The target is an HPt domain-containing protein from Tessaracoccus, possibly a single domain of it.

Target sequence: MSTVPVLDARVLGRLGDDLGDPVLLCTFVDRYADLLQSRIARVEHALAAHDLEDWHDAALSLRTSSAMAGAAALAELVSELQETVEENPLADVAWLCNDKLSSAILELKVLAEETNARLRAFVEGVTERTSRGQSPWSPA

Starting nanobody, numbered sequentially along the chain rather than by an antibody scheme: EVKLVESGGGLVQPGGSLRLSCAASGSIFSILAMGWYRQTPGKQRDLVADIILAGVIFYGDSVKGRFTISRDNTKNTVYLQMNSLKPEDTAVYYCYGIDLFDERYWGQGTQVTVSS

Computed backbone of the complex, before any changes:
């Protein structure tokens, strides 16, 4: 079992420093949170349809956006799903009836809710600290 | 307006090494993730490796321990050191970049051939 956190705030702090703009960081985080469930739905649809090209694209989008947002647990889970699919090509497996793959998709959906809650709290915290003239990010 | 330029592909013997480079032209702050996938005709594409601006790295299982990805943020360039190459590593390697808004940028690909 991986020990990666649901949200790695150090990633967001570094991204914020590199962007140099707390409004832009919050815009990115809010957009990621808004799209998260639809990205998971795209992954689910691509697997159910045996659409290998869309699967690769959807999984890449979900994993990389999660890593950039500091959603480390979600990124890890997508990586594990990618490994599972690579070992069991879509054309050869009735994966929707497979408890492992169905459980992985359900786990992504559940984790996404917690991830979004934490990301929304992060944005709220940045806004509050900025309005008080404080550093936008809390020390990690 | 982001353009990716790949170099470093070629022909190598099994057990050999190659180093791929991919340089992005454009704003350094617009590309948050850079990496490679590879495509062999008739097979699924493989995610090889990527690295985000904050230093988080992913490797595909088939290359873990043999390939090393790194990034020079001052040059907005990503490198892939490929060691212990096998015939199974033969593919076209495509560099990609992903920006803040999930827009994707692709290189034209560079052929890597591992053959005795």
């Amino acid at each position: 079992m991986s020990t990666v956190p649901v949200l790695d705030a150090r990633v967001l702090g570094r991204l914020g420093d590199d962007l140099g703009d707390p409004v832009l960081l919050c815009t990115f985080v809010d957009r990621y949170a808004d799209l998260l469930q639809s990205r998971i739905a795209r992954v689910e649809h691509a697997l159910a349809a045996h659409d290998l090209e869309d699967w690769h694209d959807a999984a890449l989008s979900l994993r990389t956006s999660s890593a950039m947002a500091g959603a480390a647990a979600l990124a890890e889970l997508v990586s594990e799903l990618q490994e599972t699919v690579e070992e069991n090509p879509l054309a050869d497996v009735a994966w929707l009836c497979n408890d492992k793959l169905s459980s992985a998709i359900l786990e992504l959906k559940v984790l996404a809710e917690e991830t979004n809650a934490r990301l929304r709290a992060f944005v709220e915290g940045v806004t509050e600290r900025t309005s008080r003239g404080q550093s936008p990010w809390s020390p990690a | 307006e982001v353009k990716l330029v790949e170099s470093g592909g070629g022909l190598v013997q099994p057990g050999g090494s190659l180093r791929l480079s991919c340089a992005a032209s454009g704003s350094i702050f617009s590309i948050l993730a850079m990496g490679w996938y590879r495509q062999t005709p008739g097979k699924q594409r493989d995610l090889v490796a990527d690295i985000i601006l904050a230093g988080v790295i992913f490797y595909g299982d088939s290359v873990k321990g043999r390939f090393t990805i790194s990034r020079d943020n001052t040059k907005n360039t990503v490198y892939l050191q490929m060691n212990s190459l096998k015939p199974e590593d033969t593919a076209v390697y495509y560099c990609y970049g992903i920006d803040l808004f999930d827009e994707r940028y692709w290189g034209q690909g560079t052929q890597v051939t591992v053959s005795s």

All structures and binding effects here are model predictions, and experiments might show something different.

The first step makes F29N/I52F in the starting nanobody, the initial template. F29 in CDR1 has no steady contact with the target, while I52 in CDR2 rests against target A67 and M68. The pair is predicted to be tolerated, and the template stays as it is. N29 also makes no lasting contact. F52 keeps both partners and reaches target T64, so this patch seems to have room for a ring without rewarding it.

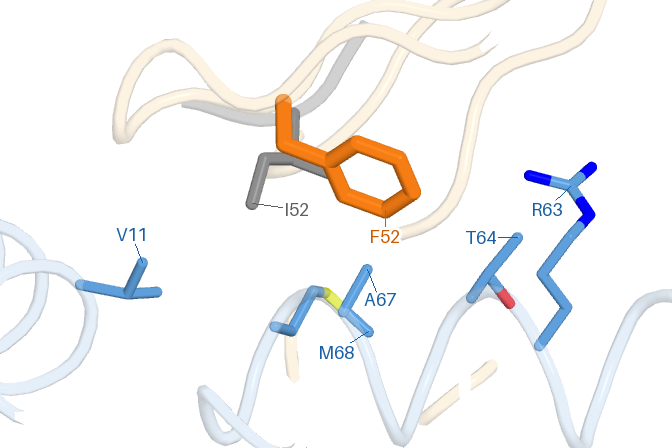
I52F beside target R63, T64, A67 and M68, with the old side chain in gray, the new one in orange and target residues in blue. In every panel, a dashed line is a polar contact in that particular model; some don't hold up in repeat predictions, and the text doesn't count them.

V56P/D102S changes a CDR2 valine that grazes target V11 and a CDR3 aspartate that forms a salt bridge with target R39 and a hydrogen bond with S61. Predicted binding is weaker, and neither substitution is kept. S102 holds R39 by a hydrogen bond alone and loses S61, while P56 has no steady contact. Losing the charge pair is a likely cost, though proline could also strain CDR2.

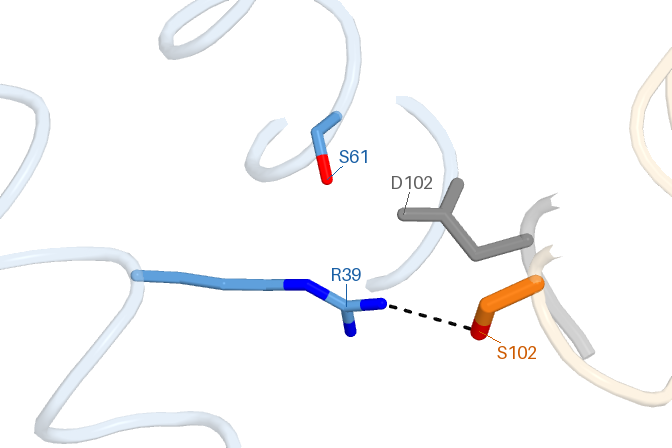
D102S near target R39 and S61.

F29I/L100Q alters the non-contacting F29 along with L100, a CDR3 leucine lying against target L24 and F28. This variant is expected to be a weaker binder and is dropped. Q100 touches L24 but no longer F28, and binder D102 loses its hydrogen bond to target S61. Since I29 remains out of contact, the likelier cause is a polar amide placed on a hydrophobic patch.

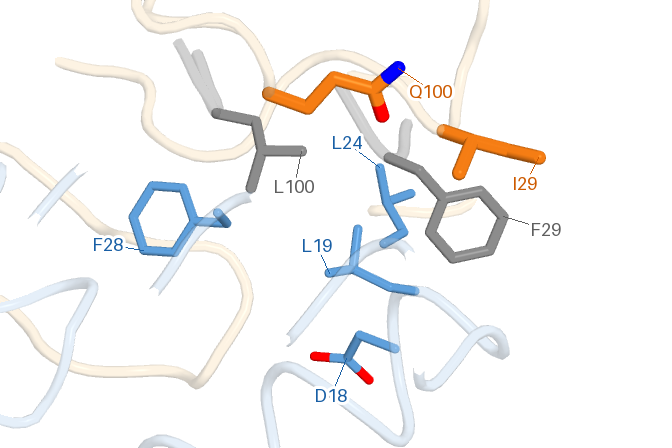
L100Q and F29I, with target D18, L19, L24 and F28.

D50A replaces the CDR2 aspartate that forms a salt bridge with target R63. It is predicted to be severely damaging, and the template keeps D50. The model can no longer place the nanobody on the target with confidence. As this is the only substitution, the aspartate appears to be an anchor, probably because it balances the charge of an arginine that the nanobody covers.

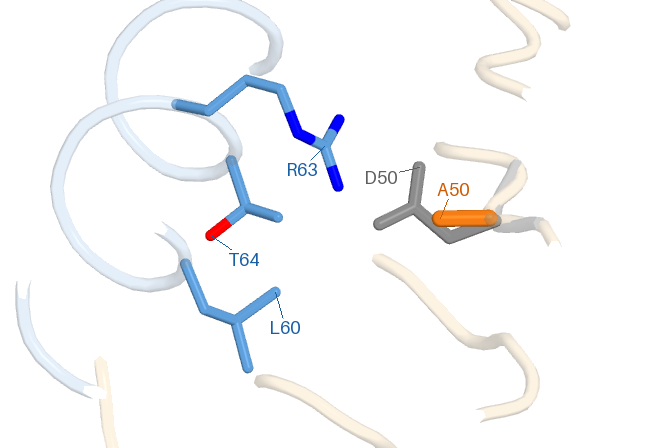
D50A overlaid on the template's pose, with target L60, R63 and T64.

In L53I/R104T, the CDR2 leucine rests against target D18. The CDR3 arginine makes a salt bridge and a backbone hydrogen bond with target D57, touches S61 and sits near the like charge of R42. Predicted binding is about the same, leaving the template unchanged. I53 still touches D18, whereas T104 has no steady contact. Binder R45 picks up a salt bridge with D57, which, along with relief from R42, may offset the loss.

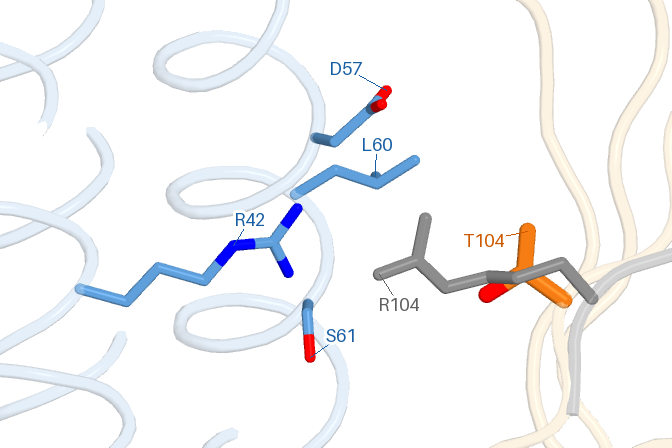
R104T beside target R42, D57, L60 and S61.

L53K puts a lysine in place of the same leucine next to target D18. The variant is expected to be a stronger binder and becomes the template. K53 lies against D18, and binder I98 gains contact with target M68. No salt bridge appears at this stage, but a positive side chain plausibly suits an acidic neighbor better than leucine does.

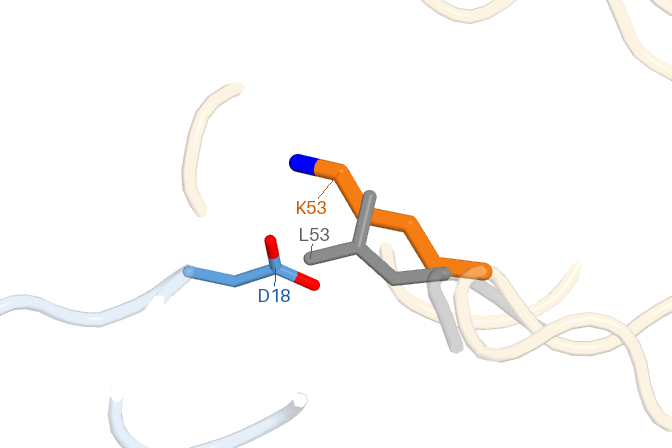
L53K next to target D18.

A33V/D99E enlarges a CDR1 alanine and a CDR3 aspartate, each of which only brushes target M68. Together they are predicted to be advantageous, and both are carried forward. V33 sits against target T64 and M68, while E99 remains marginal. Binder F101 now meets target L24, F28 and R31, although I98 loses M68. Valine may fill a small gap, and either substitution might reposition CDR3, so the credit cannot be divided.

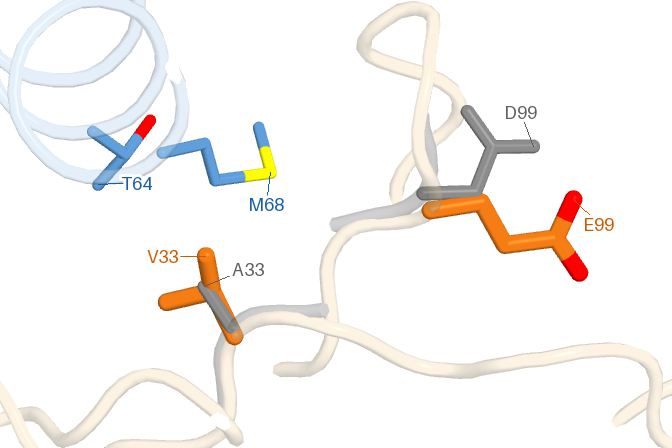
A33V and D99E, with target T64 and M68.

L32Q/A54V follows. In the template, L32 in CDR1 touches target M68, and A54 in CDR2 lies against target R14, with a backbone hydrogen bond to it. Predicted binding is stronger, and this variant becomes the template. Q32 keeps M68 and adds a hydrogen bond to target D18, which now also forms a salt bridge with binder K53. V54 makes the same contacts as alanine. Better polar pairing around D18 is the likely explanation, though neither substitution is tried alone.

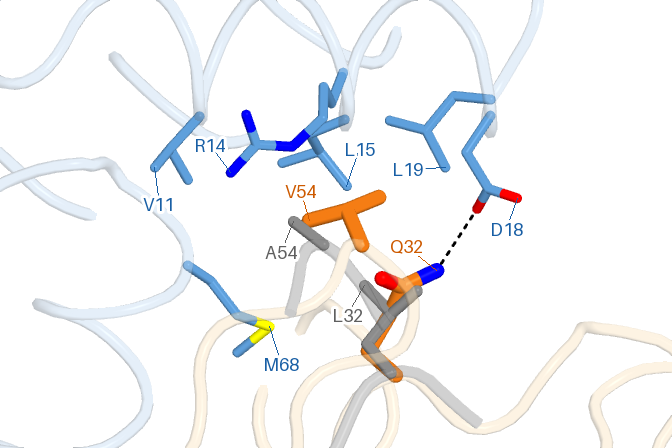
L32Q and A54V among target V11, R14, L15, D18, L19 and M68.

Y96F/L100R changes a CDR3 tyrosine resting on target L60 and the leucine now surrounded by target L15, L19, L24 and F28. The combination is predicted to be damaging and is set aside. F96 retains L60, but R100 loses L15, and neighboring binder F101 loses target L24 and T27. A charged side chain probably fits this hydrophobic cluster poorly.

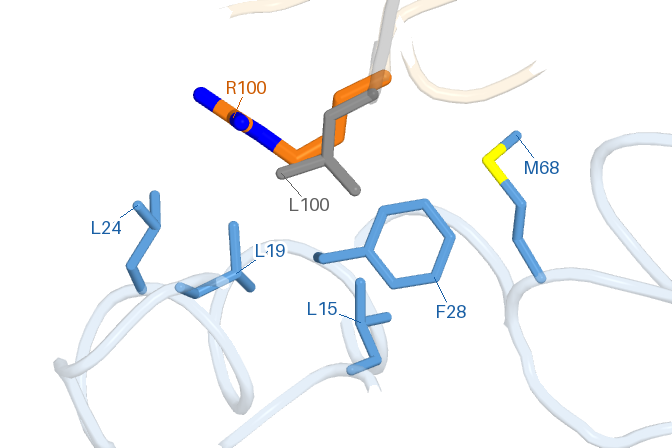
L100R among target L15, L19, L24, F28 and M68.

Y96F alone removes just the hydroxyl from the ring that touches target L60. Predicted binding is essentially unchanged, and the template retains tyrosine. F96 makes the same contact, so the hydroxyl seems dispensable. This also points to L100R as the source of the loss in the previous step.

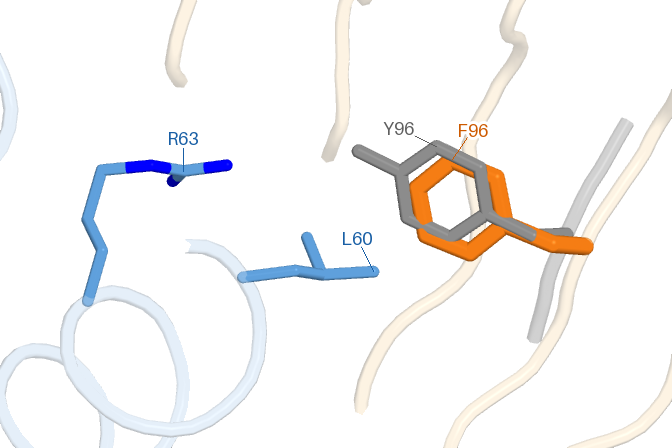
Y96F beside target L60 and R63.

F58Y adds a hydroxyl to the CDR2 ring that lies against target R63 and S79. The substitution is predicted to be tolerated but is not adopted. Y58 keeps the same neighbors and forms no new hydrogen bond, which may be why it brings no gain.

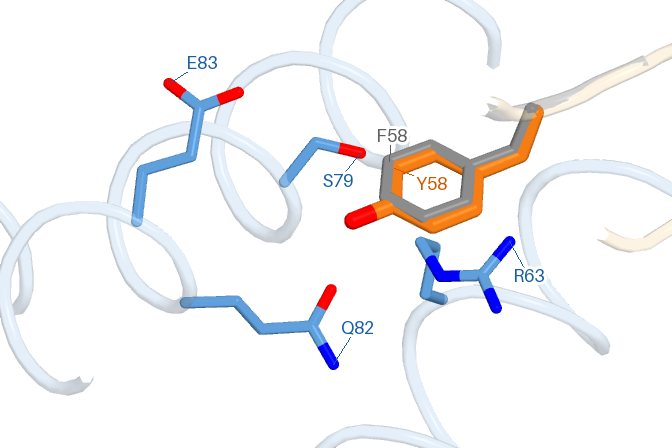
F58Y with target R63, S79, Q82 and E83.

K53R/V54S alters the lysine paired with target D18 and the valine that touches target R14 and hydrogen-bonds to it through the backbone. The variant is expected to bind about as well as the template, which stays in place. R53 preserves the salt bridge, and S54 keeps the backbone bond while giving up side-chain packing. Either positive residue appears to serve at 53, and the valine at 54 seems to contribute little.

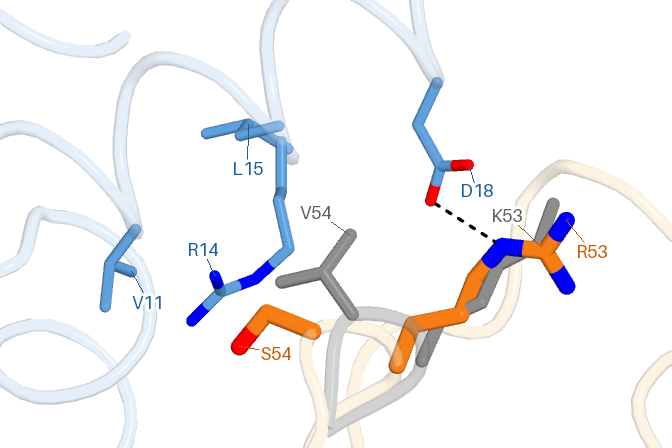
V54S and K53R near target V11, R14, L15 and D18.

V33E/I98F replaces the valine against target T64 and M68 and the CDR3 isoleucine against target L60 and T64. Predicted binding is far weaker, and both substitutions are discarded. E33 gains a salt bridge with target R63 but loses M68. F98 loses L60, and binder R104 loses both L60 and its hydrogen bond to the backbone of target D57. A buried charge, a bulky ring or both may disrupt the close fit around T64, at a cost the new salt bridge does not repay.

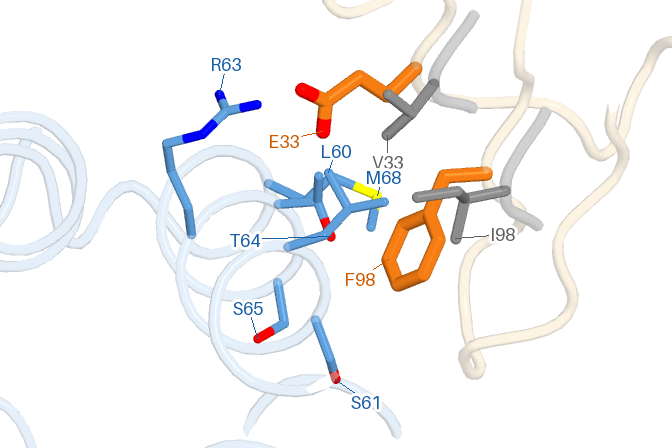
I98F and V33E, with target L60, S61, R63, T64, S65 and M68.

V54N exchanges the valine beside target R14 for a polar residue. It is predicted to be tolerated, with no change of template. N54 loses the R14 contacts, including the backbone bond, and only skims target V11, A67 and M68. Binder R104 gains a hydrogen bond to target S61. That may compensate, or the R14 contacts may simply matter little.

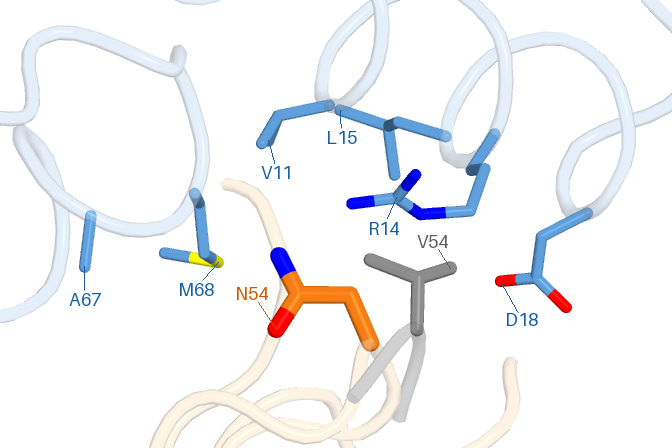
V54N among target V11, R14, L15, D18, A67 and M68.

V54I/F58L lengthens the same valine at target R14 and removes the ring lying against target R63 and S79. Predicted binding stays about level, so the template is retained. I54 spreads across target V11, R14, L15 and D18 without the backbone bond, and L58 keeps R63 but loses S79. Both positions may be permissive, or a gain at one may cancel a loss at the other.

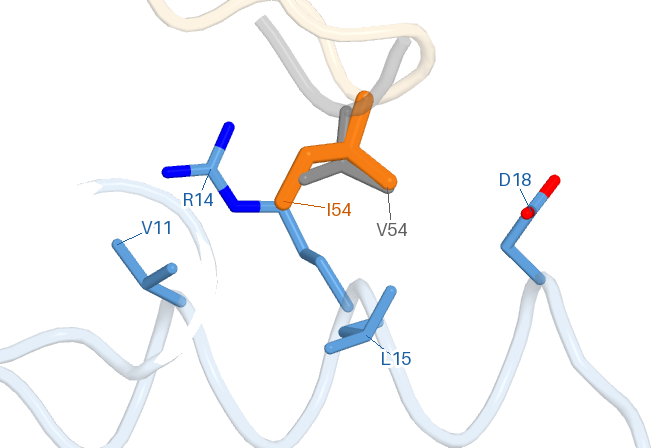
V54I with target V11, R14, L15 and D18.

V54W/I98Y puts aromatic residues in place of the valine at target R14 and the isoleucine on target L60 and T64. The result is expected to be a weaker binder and is not kept. W54 touches R14 without the backbone bond, while Y98 keeps its partners and adds target M68. Elsewhere, binder Y37 gains target H56 and L60, and D102 gains a salt bridge with target R31. However, binder I52 loses M68 and D102 loses target S61. The rings may be shifting the fit, but the contacts do not clearly explain the result.

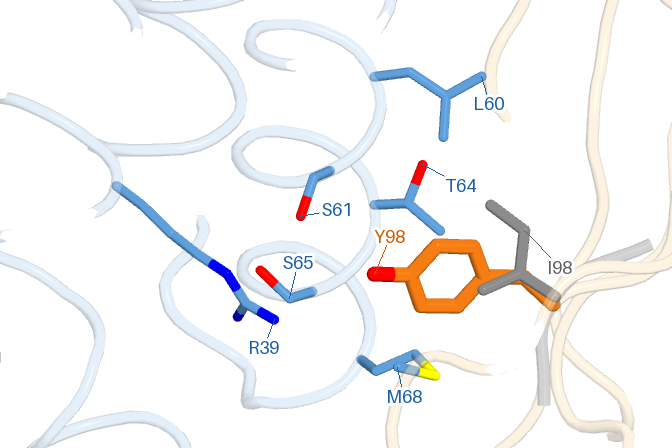
I98Y with target R39, L60, S61, T64, S65 and M68.

V33R/F101L changes the valine against target T64 and M68 and the CDR3 phenylalanine against target L24, T27, F28 and R31. Predicted binding is far weaker, and the template stands. The model finds no reliable binding arrangement, so the new contacts are unknown. Arginine may be too large for position 33 and would bring a like charge toward target R63, while leucine would cover less surface than F101. Either could be responsible.

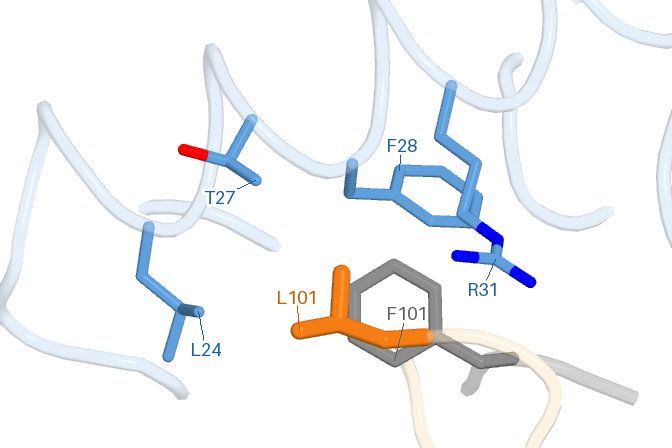
F101L with target L24, T27, F28 and R31.

The best design overall is the template carrying L32Q/A33V/L53K/A54V/D99E. It is expected to be a far stronger binder than the starting nanobody, and its interface is modelled with confidence.

Final sequence: EVKLVESGGGLVQPGGSLRLSCAASGSIFSIQVMGWYRQTPGKQRDLVADIIKVGVIFYGDSVKGRFTISRDNTKNTVYLQMNSLKPEDTAVYYCYGIELFDERYWGQGTQVTVSS

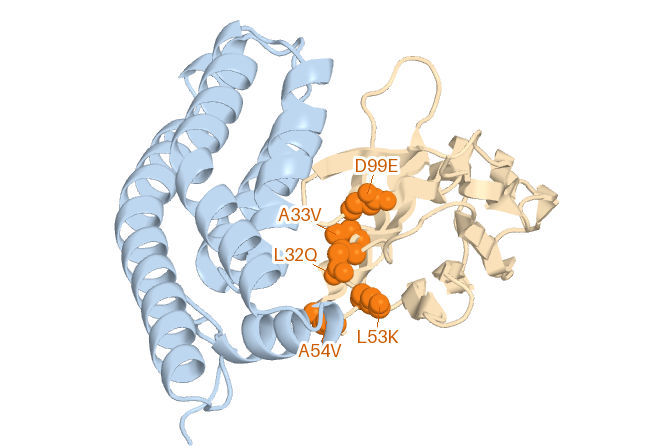
The final complex, with the target in pale blue, the nanobody in pale orange and the side chains that differ from the start as orange spheres.

The predictions favor a binder that covers this target's hydrophobic helical surfaces and pairs with the charges around them. The clearest requirement is binder D50 opposite target R63. An aspartate at binder 102 also appears useful against target R39 and S61. Target D18 favors lysine or arginine at binder 53, probably helped by a hydrogen-bonding glutamine at 32.

Among the nonpolar contacts, the predictions favor leucine at binder 100 against target L15, L19, L24 and F28, with F101 alongside. Around target L60, T64 and M68, they favor compact branched residues, namely binder V33 and I98. Binder 96 accepts either tyrosine or phenylalanine, and positions 52, 54, 58 and 104 show some latitude. Framework contacts, including binder R45 with target E53, extend the interface but are untested.

The substitutions to avoid are those that remove D50 or put a polar or charged residue at 100. Charges at 33, aromatic rings at 98 and leucine at 101 are also suspect, though each appears only in combination with another substitution. Extra contacts, even a new salt bridge, do not by themselves mean stronger predicted binding.